Researcher: The target is an RNA polymerase sigma-70 region 2 domain-containing protein from Thermomonosporaceae: MTLEPPPDRELWIRARDGDERAFGELFDRHSRTIYNYCFRRTADWSAAEDLTSVVFMETWRRRAKVRLSTDSLLPWLYGVAANVLNNHRRSLRAASWFGWDVAEVEPVTVRVCEDV

The starting design is an antibody Fv: VH: EVQLQESGPSLVKPSQTLSLTCSVTGDSVTNQERSWIRKFPGNKLEYMGYIDVPGDTGYHPSLKSRISITRDTSKNQYYLQLNSVTTEDTATYYCASLEQGVWGAGTTVTVSS VL: DIVLTQSPATLSVTPGDSVSLSCRASQSIRDFLHWYQQKSHESPRLLIKYATTRMSGIPSRFSGSGSGTDFTLSINSVETEDFGMYFCQQNMQLPDTFGGGTKLEIK

This is the structural model for those sequences.
């Protein structure tokens, strides 16, 4: 019997059915990636924590509408993160002062990808 | 198993554009943030930039005026274009998916007359 | 940019020795520090992620410690396959930066 961790797709099928522990494993697996994605675009530890939480809450809330085309949830999570950052984007101008990308967008129309 | 492999010219003349291809196998090119890193003579590594899952890009400030990172989902490839090269751009170029810790073997590019 | 300073530059040892490699950051990077091994003509190999988390398939003789600015990669009982280049990487702040490397070579 193999003890390899299950691929995201297996955990996601269980999470779609309401398995909070399977979703928790996906969170443990990917939260630092999403946090780093957000921090690198905000340069604000508190904002990055808040935005990461929003990404995973939105993913859980919309779980019934998401079907993975790959063995990874990351493409969906990155799509949600981009949308969440768009909603937060006025504070991203401050982050660009540290020498990387600026996300200059108008306030809010949230679109999330149901397939990736 | 995810694998990355760089391809492109080994010699480029000053002022020309360096174009490299990274071929991705074992995963879709859109499933991870994809980066280009280069190692100069003397073993100094420089993070050049990325293209993320949605397709947004970020570039090192010193390169921002002359770098472009793009991808082609149908070929499962992503690309580096570096304009107006000089001999200081001589390096080994790597494509990488740093979140996965997966790098190509690197391709050495010499910029010389 | 966050500067990562690795020491020593070269470490000459006999198989069976235990060694520690240092990586120091110019400012706190919390635990966003990662360790790689690169042998001649090979792709870099991720050993340790987030300062202490050993990647699947990496022998238990490799371990990482530290946080903030001071980080250590330890190799207990070096084997002949362990000789090569070791470098650290931070991904807390763009641009990602890398240490200058430590060469582990046979005495």
């Amino acid at each position: 019997m193999t003890l390899e961790p299950p691929p995201d797709r297996e955990l996601w099928i269980r999470a779609r059915d309401g398995d909070e522990r399977a979703f928790g494993e996906l969170f443990d697996r990917h939260s630092r990636t999403i946090y780093n994605y957000c921090f690198r675009r905000t340069a604000d530890w508190s904002a990055a924590e808040d935005l990461t939480s929003v990404v995973f809450m939105e993913t859980w809330r919309r779980r019934a509408k998401v079907r993975l085309s790959t063995d990874s949830l990351l493409p969906w999570l990155y799509g949600v993160a981009a949308n969440v950052l768009n909603n937060h984007r006025r504070s991203l101008r401050a982050a660009s002062w540290f020498g990387w990308d600026v996300a200059e967008v108008e306030p809010v129309t949230v679109r999330v990808c149901e397939d990736v | 198993e995810v694998q990355l492999q760089e391809s492109g010219p080994s010699l480029v003349k000053p002022s020309q554009t360096l174009s490299l291809t990274c071929s991705v196998t074992g995963d879709s090119v859109t499933n991870q943030e994809r980066s280009w890193i280069r190692k100069f003579p003397g073993n100094k590594l420089e993070y050049m930039g990325y293209i993320d899952v949605p397709g947004d890009t970020g570039y090192h400030p010193s390169l921002k005026s002359r770098i472009s990172i793009t991808r082609d989902t149908s070929k499962n490839q992503y690309y580096l274009q570096l304009n107006s090269v000089t001999t200081e751009d001589t390096a080994t170029y790597y494509c990488a998916s740093l979140e996965q810790g997966v790098w190509g073997a690197g391709t050495t590019v010499t910029v010389s007359s | 940019d966050i500067v990562l300073t690795q020491s020593p530059a070269t470490l000459s040892v006999t198989p069976g020795d235990s060694v520690s490699l240092s990586c120091r950051a110019s400012q706190s990077i919390r635990d966003f520090l990662h360790w790689y091994q690169q042998k001649s003509h090979e792709s870099p190999r991720l050993l340790i992620k987030y300062a202490t988390t050993r990647m699947s398939g990496i022998p238990s003789r490799f371990s990482g410690s530290g946080s903030g600015t001071d980080f250590t990669l330890s190799i207990n009982s070096v084997e002949t396959e362990d000789f090569g280049m070791y470098f650290c990487q931070q991904n807390m702040q763009l641009p990602d930066t890398f240490g200058g490397g430590t060469k582990l070579e046979i005495k």

How does it sit?

Modeller: The structures and outcomes here are all computed predictions, with no experiment behind them. H: and L: mark the antibody's heavy and light chains, each numbered sequentially, and unprefixed residues are the target's.

The Fv meets helices rich in arginine. H:Glu33, H:Asp52 and L:Asp96 form salt bridges around Arg40 and Arg41, while L:Asp31 pairs with Arg32. L:Phe32 lies against Tyr35 and Asn36, and both chains touch Trp100 in a target loop.

Researcher: What does H:G58F do in CDR-H2?

Modeller: It is predicted to be beneficial, and this mutant becomes the template for further replacements. H:Gly58 only grazes Trp100 and Asp101, and the phenylalanine finds no consistent partner. The pose shifts, H:Tyr47 loses its hydrogen bond to Arg40, and H:Asp52 stops resting against Tyr37. These contacts don't explain the gain.

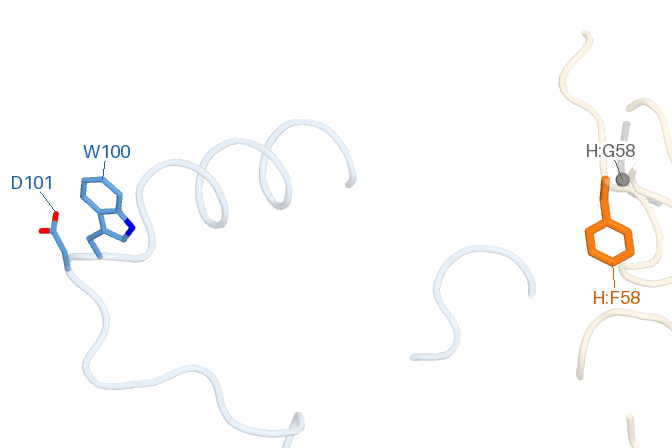
H:G58F near Trp100 and Asp101, with the old side chain in gray, the new one in orange and target residues in blue. Each close-up shows one of several predicted models, with close polar atoms joined by dashes; some don't hold up in repeat predictions, and the text doesn't count them.

Researcher: And L:L94Y, in CDR-L3?

Modeller: Predicted binding is reduced, so the leucine stays. Either side chain lies against Arg40, but with tyrosine the pose moves: L:Arg30 gains a salt bridge to Glu49, while L:Met92 leaves Phe39. The larger ring may not fit without displacing the Fv.

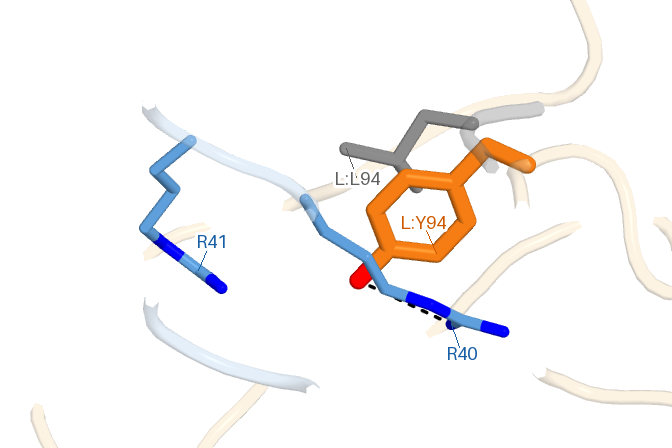
L:L94Y beside the target's Arg40 and Arg41.

Researcher: What about the combination L:D31N+L:L94Y?

Modeller: It is predicted to weaken binding greatly, and neither replacement is kept. In the template, L:Asp31 of CDR-L1 pairs with Arg32 and L:Leu94 touches Arg40. The mutant has no reliable pose from which to read new contacts. Since it fares worse than L:L94Y alone, removing the aspartate's charge probably adds to the damage.

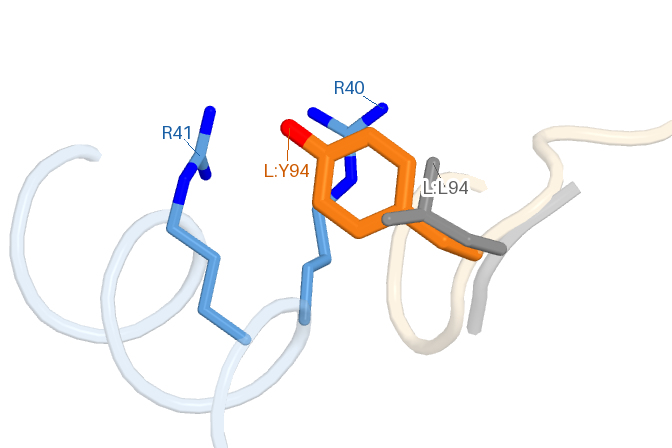
L:L94Y with Arg40 and Arg41, the mutant overlaid on the template's pose.

Researcher: How does H:E99Q fare in CDR-H3?

Modeller: It is predicted to impair binding, so the template keeps glutamate. Both residues touch Thr33 and hydrogen-bond to it, leaving no visible cause. A carboxylate may accept that bond more strongly than an amide, or better suit this positively charged face.

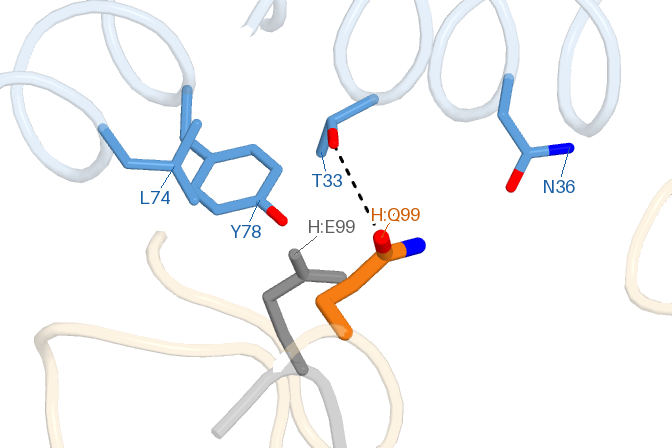
H:E99Q among the target's Thr33, Asn36, Leu74 and Tyr78.

Researcher: What happens with L:F32L in CDR-L1?

Modeller: That is predicted to be strongly deleterious and is dropped. The phenylalanine covers Tyr35 and Asn36, whereas leucine only brushes Asn36. Hydrophobicity alone seems insufficient here, since the shorter, branched side chain lacks the ring's reach along the helix.

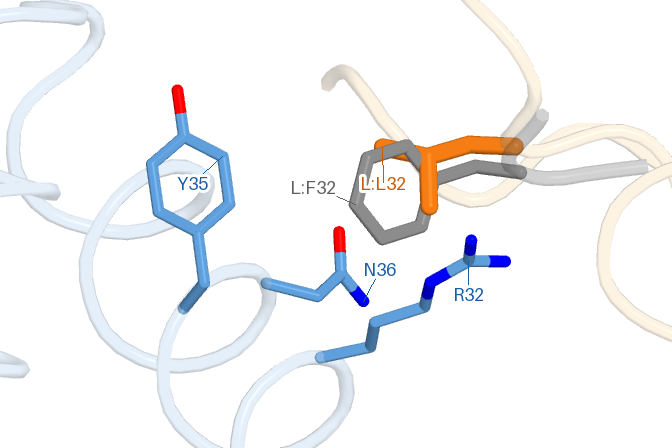
L:F32L facing the target's Arg32, Tyr35 and Asn36.

Researcher: And L:Y50W, in CDR-L2?

Modeller: Predicted binding is improved, and the replacement joins H:G58F in the template. Tyrosine lies against Arg32 and hydrogen-bonds to Thr33, while tryptophan retains only the Arg32 contact. Its broad, electron-rich ring is a good partner for arginine, which plausibly outweighs the lost bond.

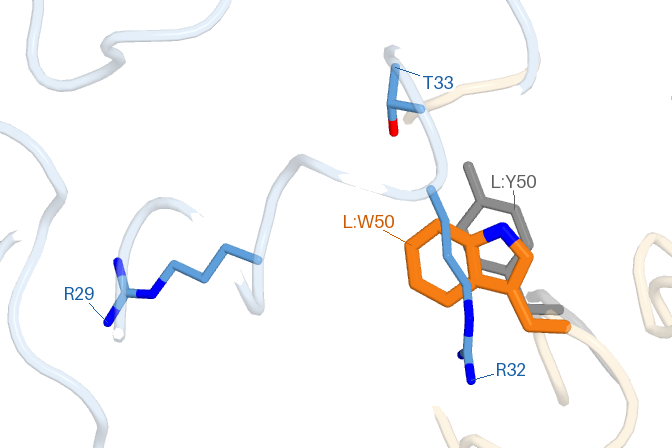
L:Y50W with the target's Arg29, Arg32 and Thr33.

Researcher: What does L:N91Y do in CDR-L3?

Modeller: It is predicted to weaken binding, so asparagine remains. In the template, L:Asn91 hydrogen-bonds through its backbone to Asn36 and Arg40, and through its side chain to Asn36. Tyrosine presses against both residues but preserves only the backbone bond to Asn36. L:Arg30 and L:Met92 also lose touch with Trp45. The added bulk appears a poor trade for those interactions.

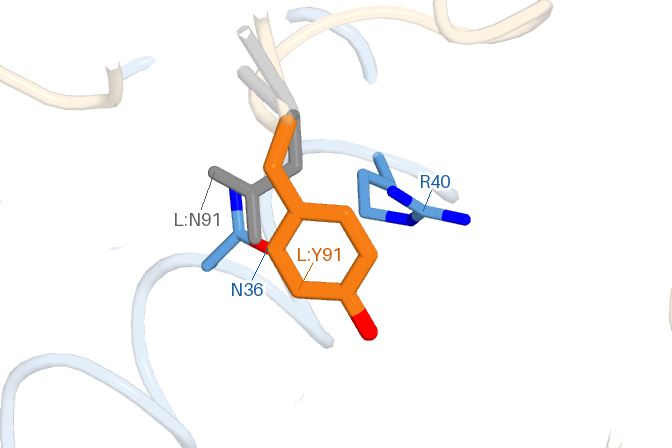
L:N91Y next to the target's Asn36 and Arg40.

Researcher: How about H:P54F+L:L94V?

Modeller: Predicted binding is greatly reduced, and the template stands. In CDR-H2, H:Pro54 touches Ala82, and phenylalanine extends that contact to Tyr78 and Gly79. L:Val94 still meets Arg40, as leucine does. The contacts don't account for the loss. Removing proline could loosen the loop, or valine could fit less well, but this mutant cannot separate the two.

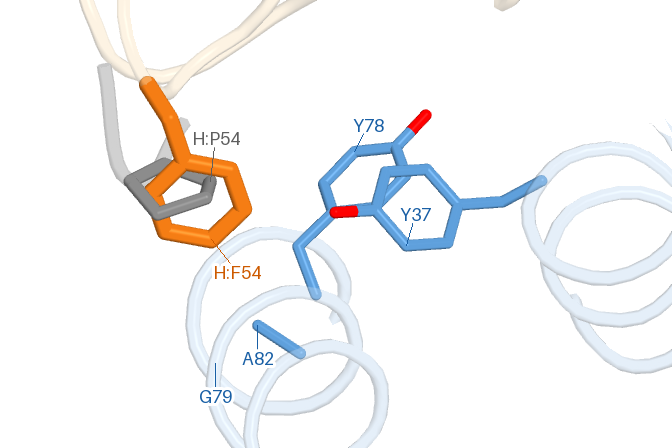
H:P54F near the target's Tyr37, Tyr78, Gly79 and Ala82.

Researcher: And L:W50Q+L:D96W?

Modeller: The pair is predicted to impair binding severely and is discarded. It removes both the ring against Arg32 and the CDR-L3 carboxylate paired with Arg40, and no dependable pose emerges. Each replacement takes a suitable partner from an arginine, so either or both could be responsible.

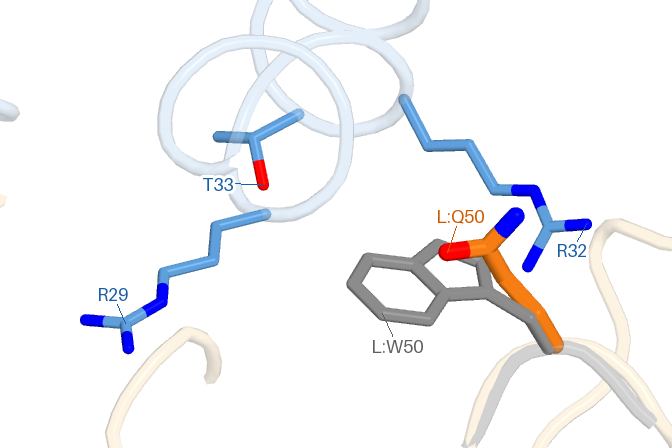
L:W50Q with Arg29, Arg32 and Thr33, the mutant superimposed on the template's pose.

Researcher: What does H:Y50K do in CDR-H2?

Modeller: It is predicted to be highly deleterious, so it isn't carried forward. The tyrosine hydrogen-bonds to Arg41, whereas lysine puts a positive charge close to both Arg40 and Arg41. Repulsion is the likely cause, and H:Asp52 settling back against Tyr37 does not make up for it.

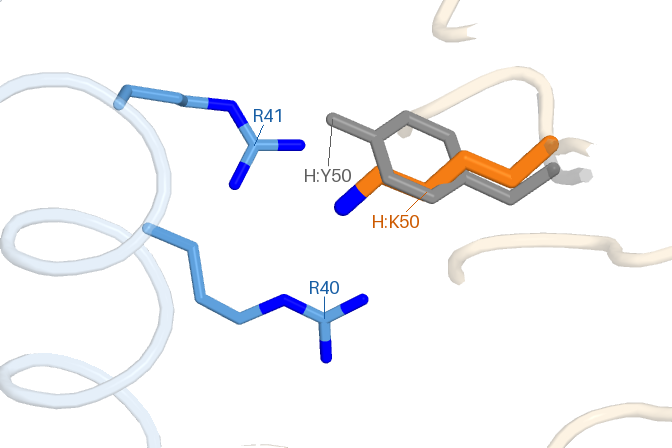
H:Y50K beside the target's Arg40 and Arg41.

Researcher: What about L:R30L in CDR-L1?

Modeller: Predicted binding is reduced, and arginine stays. Both side chains rest on Trp45, so the contacts offer no clear explanation. One possibility is that arginine's charge interacts with the tryptophan ring in a way leucine cannot copy.

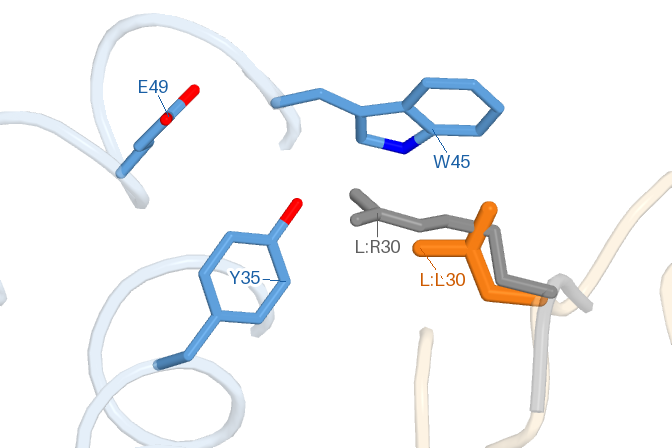
L:R30L with the target's Tyr35, Trp45 and Glu49.

Researcher: How does L:L94S fare?

Modeller: It is predicted to weaken binding sharply, leaving the template as it is. Leucine lies against Arg40, but serine hardly reaches it. H:Glu33 loses its salt bridge to Arg41, although it now touches Tyr78, H:Tyr50 meets Arg40 and H:Phe58 meets Arg41. Taken with the tyrosine mutant, this suggests a site suited to a nonpolar side chain of leucine's size and shape.

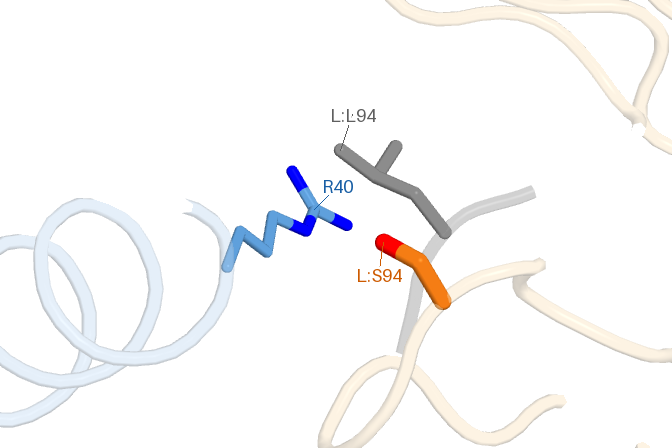
L:L94S next to the target's Arg40.

Researcher: And H:Q32Y+H:Y50L?

Modeller: This is predicted to strengthen binding, and both replacements enter the template. In CDR-H1, H:Gln32 only skims Leu74 and Tyr78, while tyrosine nestles against Leu74, Pro75 and Tyr78. H:Leu50 gives up the hydrogen bond to Arg41 and contacts Trp100. Elsewhere, H:Asn31 gains a hydrogen bond to Arg111, and H:Glu33 and H:Asp52 come to rest on Tyr37.

Better nonpolar contact may explain the gain, though neither replacement can be credited alone. The result also suggests that the trouble with H:Y50K is more its charge than the missing hydrogen bond.

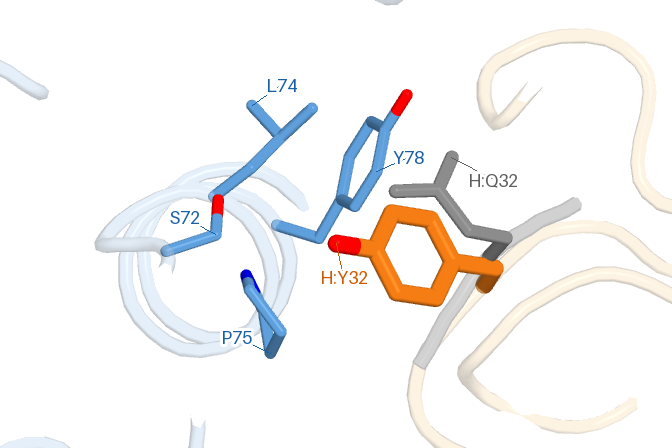
H:Q32Y among the target's Ser72, Leu74, Pro75 and Tyr78.

Researcher: What happens with L:D31Q?

Modeller: Predicted binding is much reduced, so aspartate is retained. The salt bridge to Arg32 disappears, glutamine makes no lasting contact, and the Fv adopts a different pose. As with the mutant containing asparagine here, a neutral amide seems unable to replace a charge that helps position the light chain.

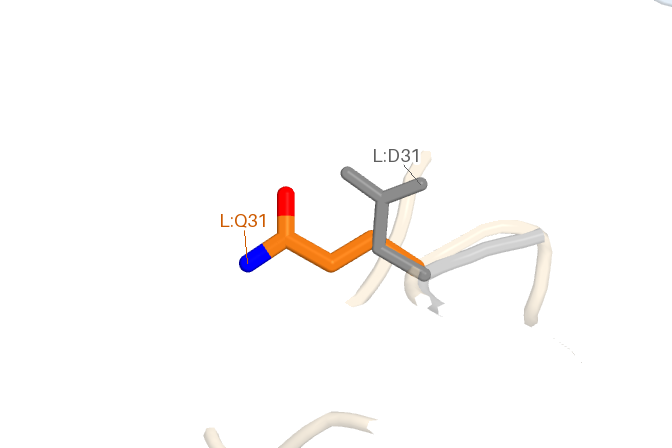
L:D31Q with the template overlaid on the mutant's pose, where no target residue is near enough to draw.

Researcher: And L:F32R?

Modeller: It is predicted to be deleterious, and phenylalanine stays. Arginine preserves the ring's contact with Asn36 and adds a hydrogen bond to it, and L:Trp50 also reaches Asn36. However, H:Asn31 loses its bond to Arg111 and H:Phe58 leaves Gly99. Arginine seems to have the reach that leucine lacks, but its local gains may come at the heavy chain's expense.

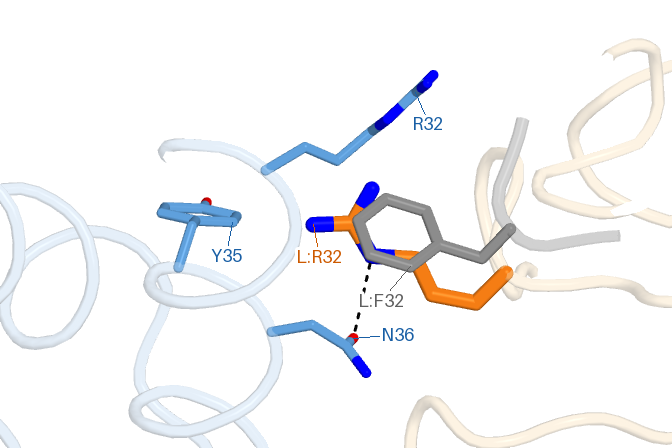
L:F32R facing the target's Arg32, Tyr35 and Asn36.

Researcher: Which design comes out best overall?

Modeller: The one carrying H:Q32Y+H:Y50L+H:G58F+L:Y50W. Its predicted binding is greatly improved over the start, and its interface is modelled with confidence. Its sequence is: VH: EVQLQESGPSLVKPSQTLSLTCSVTGDSVTNYERSWIRKFPGNKLEYMGLIDVPGDTFYHPSLKSRISITRDTSKNQYYLQLNSVTTEDTATYYCASLEQGVWGAGTTVTVSS VL: DIVLTQSPATLSVTPGDSVSLSCRASQSIRDFLHWYQQKSHESPRLLIKWATTRMSGIPSRFSGSGSGTDFTLSINSVETEDFGMYFCQQNMQLPDTFGGGTKLEIK

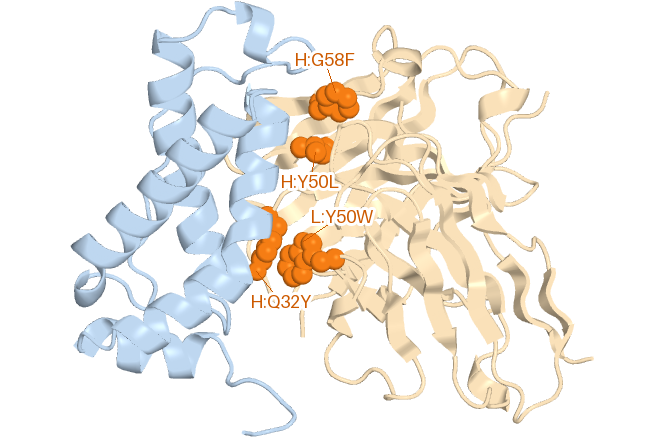
The whole final complex, with the target in pale blue, the binder in pale orange and side chains that differ from the start as orange spheres.

Researcher: So what does this target want from a binder?

Modeller: The predictions favor acidic partners for its helical arginines: L:Asp31 for Arg32, and H:Glu33, H:Asp52 and L:Asp96 around Arg40 and Arg41. The case is clearest for L:Asp31, the only one of these replaced alone. They also prefer H:Glu99 to its amide beside Thr33.

Around those charges, they favor aromatic rings, with L:Trp50 on Arg32 and L:Phe32 on Asn36, and the medium-sized, nonpolar L:Leu94 on Arg40. H:Tyr32 on the Leu74, Pro75 and Tyr78 patch and H:Leu50 on Trp100 are supported as a pair. H:Phe58 ends up against Gly99 and Trp100, though its initial benefit is unexplained.

The predictions argue against neutralizing L:Asp31, placing a positive charge beside Arg40 and Arg41, shrinking or enlarging L:Leu94, and trading L:Asn91 for a bulky ring or L:Arg30 for leucine. Extra contact alone is a poor guide, because several mutants touch the target in new places and still lose predicted binding.